# Fitting a helical minibinder to a TfoX domain protein

The starting design is a 79-residue minibinder that lays two helices against the strands and loops of its target, a bacterial TfoX N-terminal domain-containing protein. Every structure and binding outcome here is computed, and none is measured.

Target sequence: MPAKHDGFKDFVLDQLSDMSGVRCRAMFGGHGLYRGTAFFGIIHKGRLYFKVTPRTVARYKNHGMAPFRPNAKQTLSSFYEVPVEIIEDAEQVIDWAVASVPR

Starting binder: YEGLSPGEREEKIRREVEEATTAFEIAFVKLMDRWVENGEPLEKIRALERIYDRMMELKNAGKASKEMILAAKRFLESQ

Predicted complex (target, then binder):
Amino acid sequence: MPAKHDGFKDFVLDQLSDMSGVRCRAMFGGHGLYRGTAFFGIIHKGRLYFKVTPRTVARYKNHGMAPFRPNAKQTLSSFYEVPVEIIEDAEQVIDWAVASVPR
Amino acid sequence: YEGLSPGEREEKIRREVEEATTAFEIAFVKLMDRWVENGEPLEKIRALERIYDRMMELKNAGKASKEMILAAKRFLESQ
């Protein structure tokens, strides 16, 4: 399958560029985001999702965000959509991303 | 598959393979998360990544059946 340009993926990776060690691989029909071995994010159909913990999930819900649903039948509830306002602020999106990386 | 045209059957099979693939990918994410949290050695983590990449290569080449994908999913879940 030919790789197509993905402007949202490129934008997200640029926003995270000050976060060292970020790489991605194809997953879920989109991209999985890693820092070293730690899988922390998903880019899927123009949306960004980060791994949540019991300590971080509330801020996602407070922004009205929902868990990642790769399709109509399946949910990966350990990942929540990142609000656009966070994505658009490089400092904030990096802060949220770092909180999603396990120690 | 009964009562389906050949085109409807192909689409149903395609959907089933995609759903199995997603289930396998979810299993991979859960296992990776657990092994990273447990502090498993880097080589073990890399081996898991190679298993994922190999299954996806087979799937993308049209060489992975629903049954093969679900077997791989169950293998990951048994770890």

On the binder's first helix, V29 nestles among target F28, F39, L76 and F79, while E19 and D33 form salt bridges with target K73 and K51. On the second helix, E49 and D53 face target arginines, and Y52 rests on target M27. Both chains have an F28, so watch whose is meant.

## The F28 loop and the neighboring strands

Round 1. Binder E25, on the first helix, lies against target F28 and hydrogen-bonds to its backbone. What would you expect from E25M?

Result: Expect much weaker binding. Methionine reaches target M27, F68 and P70, and the packing around target F28 rearranges. Its side chain cannot replace the carboxylate's hydrogen bond, which probably anchors the helix.

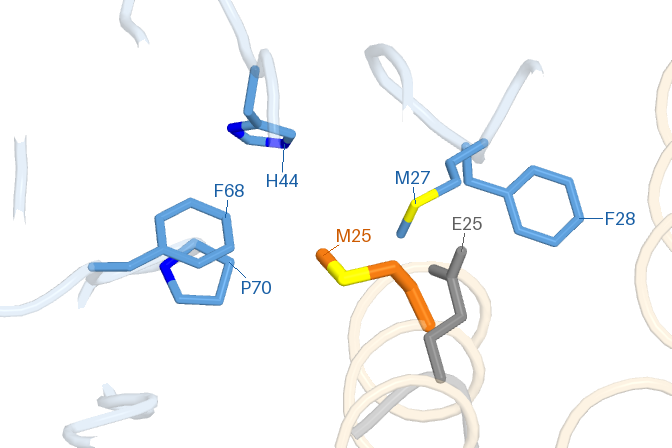
E25M near target M27, F28, F68 and P70, with the old side chain gray, the new one orange and target residues blue. Throughout, dashed lines are the polar contacts of just the one model drawn; the discussion ignores those that don't recur across predictions.

Round 2. Next door, binder I26 also leans on target F28. Is I26N an upgrade over the running best, still the starting design?

Result: No, it is a large predicted downgrade. No reliable bound arrangement emerges, so we can only infer that a polar amide suits this greasy spot poorly.

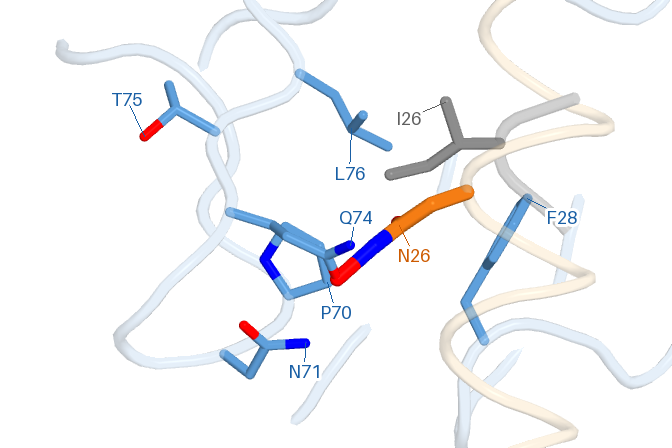
I26N beside target F28, Q74 and L76.

Round 3. Binder E49, on the second helix, forms salt bridges with target R23 and R25. Does E49H leave binding intact?

Result: Yes, and predicted binding improves greatly. Histidine gives up the salt bridges to pack against target Y34 and hydrogen-bond to it, while binder M32 meets target F39. A ring that does both jobs may be worth more than charge pairs competing with water. E49H is carried forward.

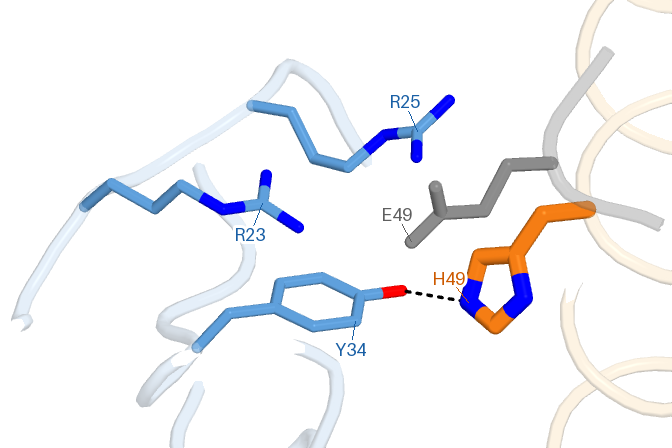
E49H with target R23, R25 and Y34.

## Along the first helix

Round 4. Binder A23 only grazes target Q74, and M56, on the second helix, has no lasting target contact. How would you describe the impact of A23E with M56I?

Result: Negative, most likely. E23 still just brushes target Q74 and I56 finds no steady partner, so the contacts do not explain the decline.

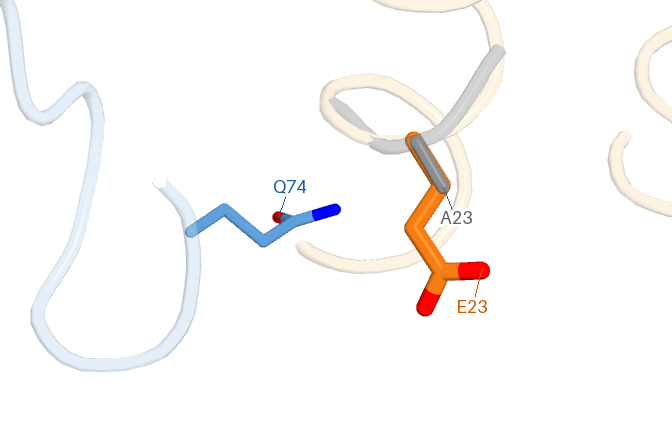
A23E next to target Q74.

Round 5. Binder V29 sits against target F28, F39 and L76. Hypothetically, would V29F make binding worse or better?

Result: Much worse, by prediction. The ring adds target M27, I42 and F79, but binder H49 loses its hold on target Y34. The extra bulk may shift the binder enough to spoil the fit elsewhere.

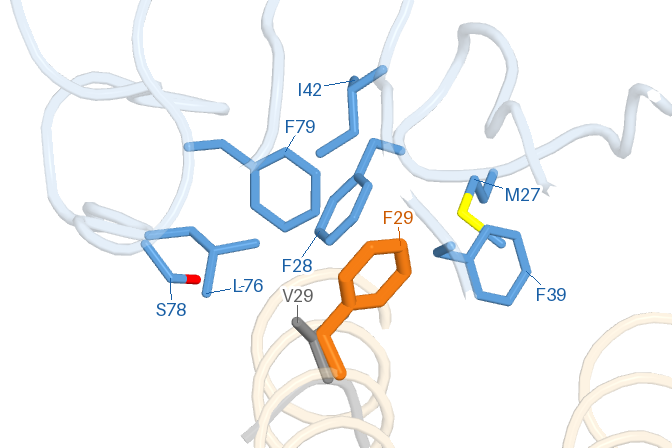
V29F among target M27, F28, F39, I42, L76 and F79.

Round 6. Binder T22 rests on target loop residues P70 and Q74. What would you expect from T22G?

Result: Expect weaker binding. Glycine merely skims target F28, N71 and Q74, and binder V36 and L42 lose target P102 and T37, despite some new packing elsewhere. Removing the side chain probably leaves a gap and may loosen the helix.

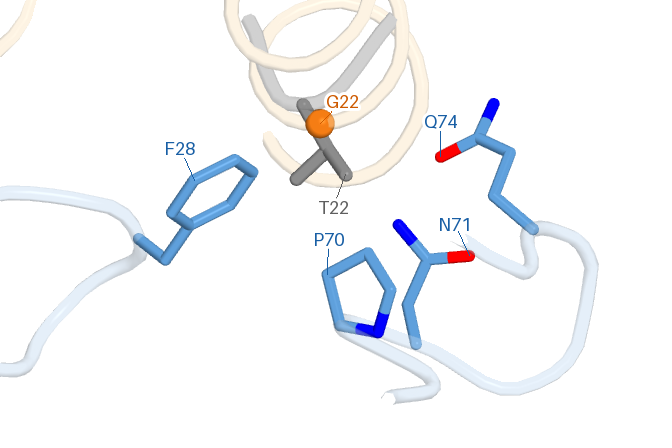
T22G near target F28, P70, N71 and Q74.

Round 7. Binder T22 meets target P70 and Q74, while E25 holds the backbone of target F28. Is T22G with E25M an upgrade over the running best?

Result: No, the prediction is a steep downgrade. M25 finds target F68, but G22 makes only glancing contact and binder I26 leaves target F28. The new packing seems unable to replace the lost threonine and hydrogen bond.

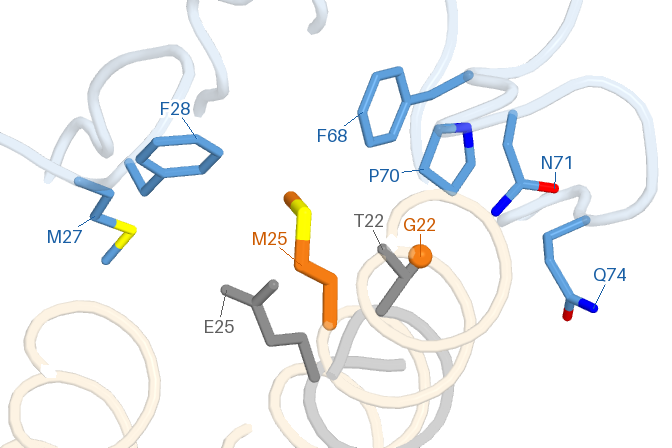
T22G and E25M with target F28, F68, P70 and Q74.

## Across both helices

Round 8. Binder V29 touches target F28, F39 and L76, and binder Y52 covers target M27. Does V29I with Y52T leave binding intact?

Result: No, it badly impairs predicted binding. I29 adds target M27 and F79, while T52 scarcely reaches target R25. Binder H49 trades target Y34 for a hydrogen bond to the T37 backbone. Crowding at 29, the missing ring at 52, or both could be responsible.

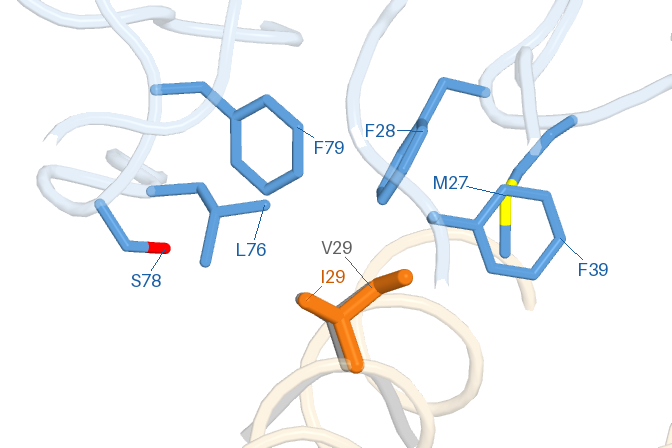
V29I among target M27, F28, F39, L76 and F79.

Round 9. On the first helix, the binder's own F28 contacts target M27, and V36 contacts target P102. How would you describe the impact of F28R with V36A?

Result: Strongly negative, most likely. A36 keeps its partner. R28 hydrogen-bonds to target Y34, binder H49 switches its hydrogen bond to target R25, and binder Y52 leaves target M27. The new positive charge sits near target R25, so repulsion is plausible, though neither substitution is tested alone.

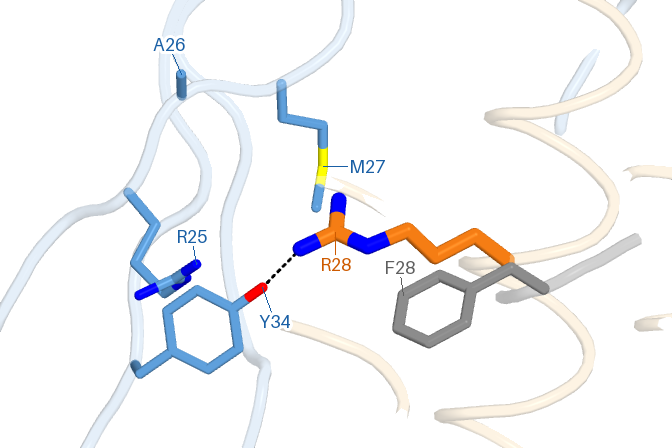
F28R beside target R25, M27 and Y34.

Round 10. Binder E25 bonds to the backbone of target F28, and binder D53 pairs with target R25. Would E25G with D53G make binding worse or better?

Result: Far worse, in the prediction, with no dependable placement of the binder. Likely causes are the loss of both polar anchors and glycine's tendency to destabilize helices.

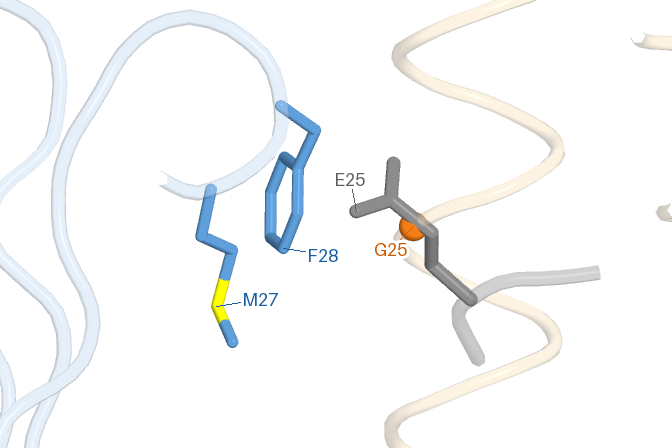
E25G with target M27 and F28.

Round 11. Binder I26 lies against target F28, and binder V36 against target P102. What would you expect from I26V with V36L?

Result: Expect stronger binding, probably. V26 now meets target Q74 and L76, while L36 stays on P102. Binder K30 also gains target L76, and binder D33 hydrogen-bonds to target S78. Redistributing hydrophobic bulk may seat the helix better, but the credit belongs to the pair. Both join E49H in the running best.

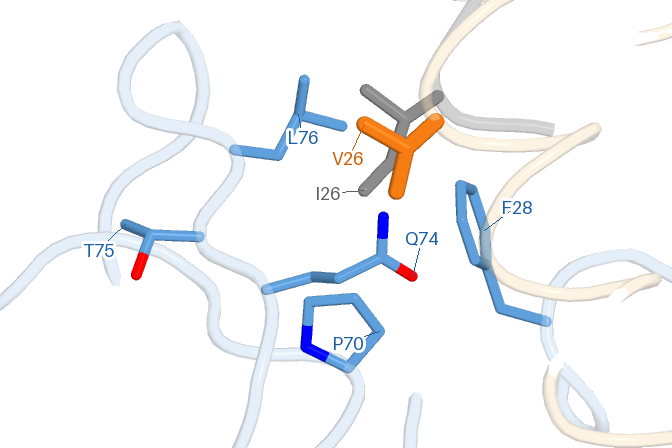
I26V near target F28, Q74 and L76.

Round 12. Binder K59, on the second helix, makes no consistent contact with the target. Is K59R an upgrade?

Result: No, it is predicted to be a sideways move. Arginine keeps the charge and likewise finds no steady partner, which probably explains the indifference. The running best keeps K59.

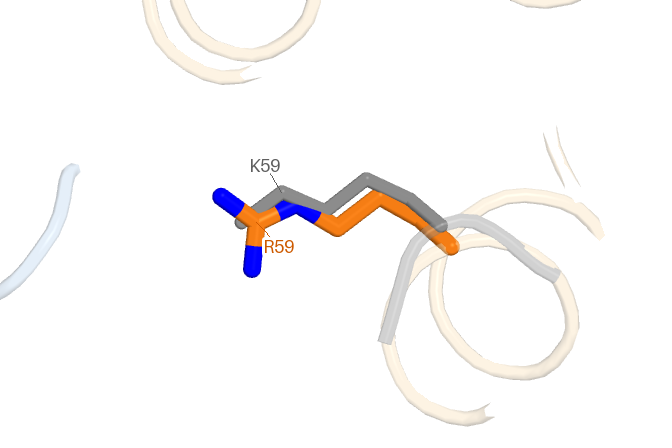
K59R, with no target residue close enough to draw.

## The hydrophobic patch and the P70 loop

Round 13. Binder V29 now touches target F28, F39, L76 and F79, and M32, a turn further along, shares target F39. Does V29I with M32L leave binding intact?

Result: No, modelled binding drops sharply. Both positions keep their partners and I29 adds target M27, but binder L36 comes off target P102. Extra bulk at 29 is again a suspect, although M32L may contribute.

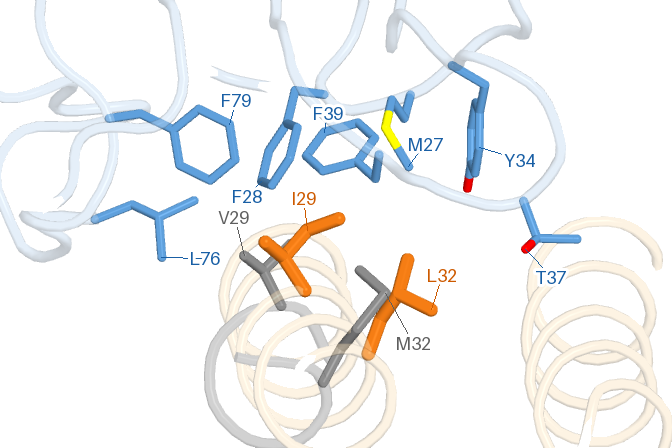
V29I and M32L with target M27, F28, F39, L76 and F79.

Round 14. In the running best, binder T22 leans on target P70. How would you describe the impact of T22S?

Result: Very negative, most likely. Serine only brushes target F28, P70, N71 and Q74. It retains the hydroxyl, which suggests that threonine's methyl group supplies the useful packing.

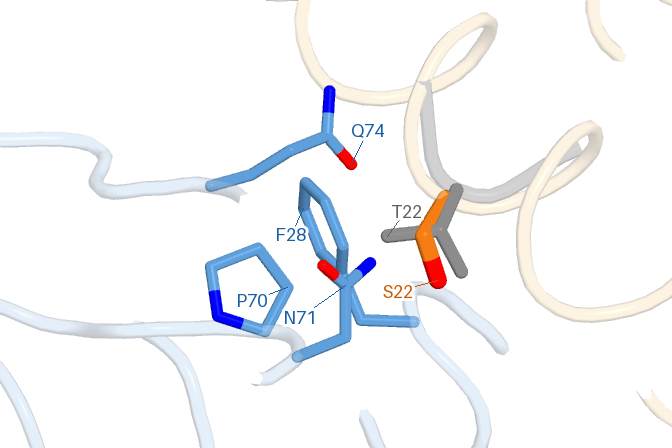
T22S near target F28, P70, N71 and Q74.

Round 15. Binder T22 touches target P70, and binder E25 grips target F28. Hypothetically, would T22S with E25M make binding worse or better?

Result: Much worse, as computed. S22 settles on target N71, and M25 on target M27, F68 and P70. Target F28 meets binder T21 and F24 instead of V29. This echoes round 1 and suggests that the loop sits differently without the glutamate's hydrogen bond.

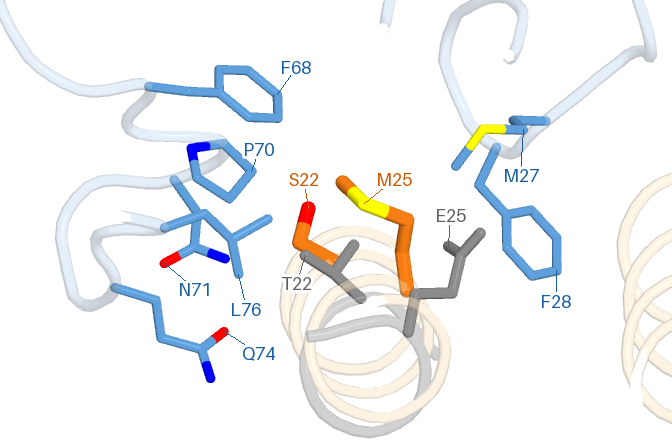
T22S and E25M with target M27, F28, F68, P70 and N71.

## Around target R25, M27 and Y34

Round 16. Binder Y52 lies across target R25 and M27. What would you expect from Y52D?

Result: Expect far weaker binding. Aspartate forms a salt bridge with target R25, but the ring's packing disappears, and binder E19 and L36 lose target K73 and P102. A broad surface appears more useful here than a complementary charge.

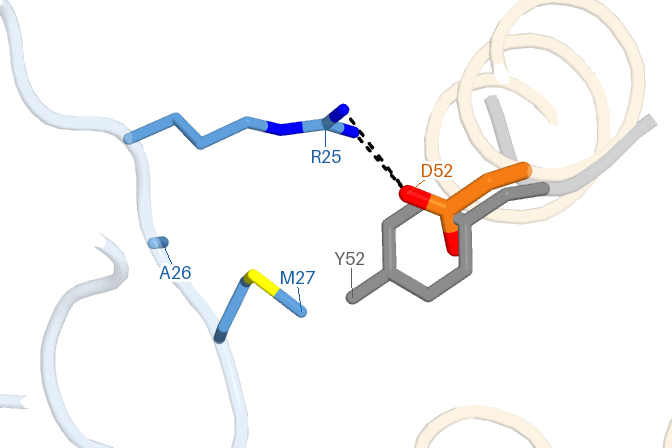
Y52D beside target R25, A26 and M27.

Round 17. Binder E25 and H49 each combine packing with a hydrogen bond, to target F28 and Y34 respectively. Is E25L with H49F an upgrade over the running best?

Result: No, it is a major predicted downgrade, and the binder's position becomes uncertain. Neither new side chain can make the original hydrogen bond, a plausible cause, though their effects cannot be separated.

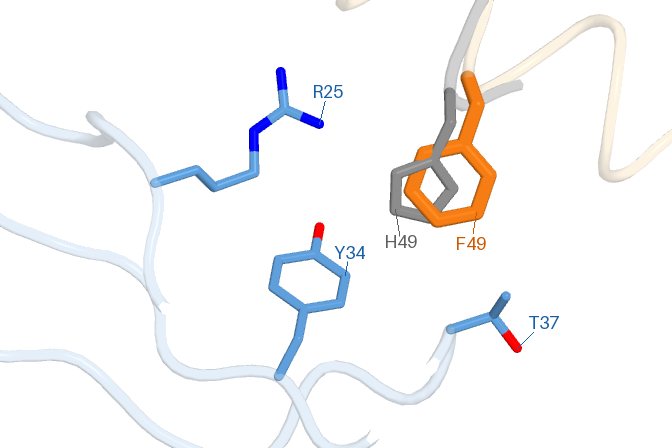
H49F laid onto the earlier design's pose, near target R25, Y34 and T37.

Round 18. Binder E25 holds target F28, and binder M32 rests on target F39. Does E25M with M32L leave binding intact?

Result: No, predicted binding suffers heavily. M25 touches target M27, F28 and P70, and L32 touches target Y34 and F39. However, the backbone hydrogen bond is gone, and binder V29 and L36 lose target F28 and P102. E25M fares badly alone in round 1, making it the likelier cause.

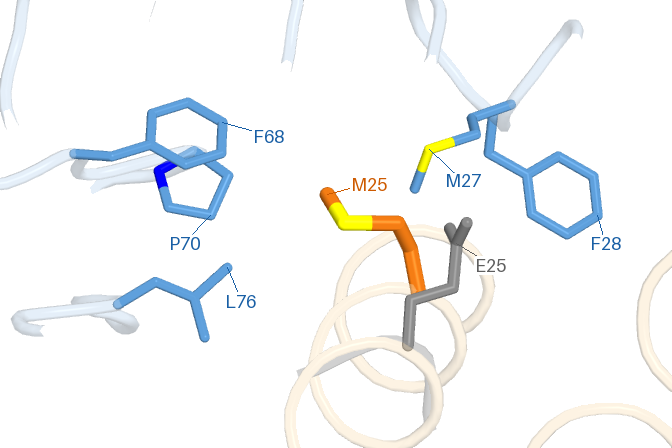
E25M among target M27, F28, F68, P70 and L76.

## The whole interface

The best design overall carries I26V, V36L and E49H. It is predicted to bind far better than the starting design, and its interface is modelled with confidence.

Final binder: YEGLSPGEREEKIRREVEEATTAFEVAFVKLMDRWLENGEPLEKIRALHRIYDRMMELKNAGKASKEMILAAKRFLESQ

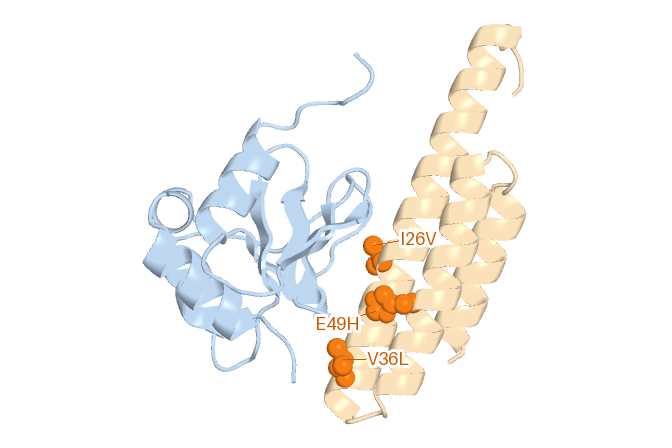
The final complex, with the target pale blue, the binder pale orange and the side chains that differ from the start as orange spheres.

On the binder's first helix, the predictions favor closely fitted hydrophobic side chains beside a polar anchor. That anchor is E25, which hydrogen-bonds to the backbone of target F28, and every variant replacing it fares far worse. Position 22 prefers threonine against target P70 over serine or glycine. Position 29 prefers valine in the patch of target F28, F39, L76 and F79, where variants with larger residues touch more yet do worse. V26 and L36 are favored as a pair, facing target L76 and P102. Binder F28 and M32 add packing against target M27 and F39, though neither is varied alone.

On the second helix, the predictions favor rings: histidine at 49 to pack and hydrogen-bond with target Y34, and tyrosine at 52 to cover target R25 and M27. The best design also keeps salt bridges from E19, D33 and D53 to target K73, K51 and R25, although their individual worth is untested.

The predictions argue against glycine at interface positions, asparagine at 26, extra bulk at 29 and, more tentatively, arginine near target R25. They also caution against assuming that a salt bridge is the best use of a position, since at both 49 and 52 a well-placed ring is predicted to bind better than an acid paired with arginine.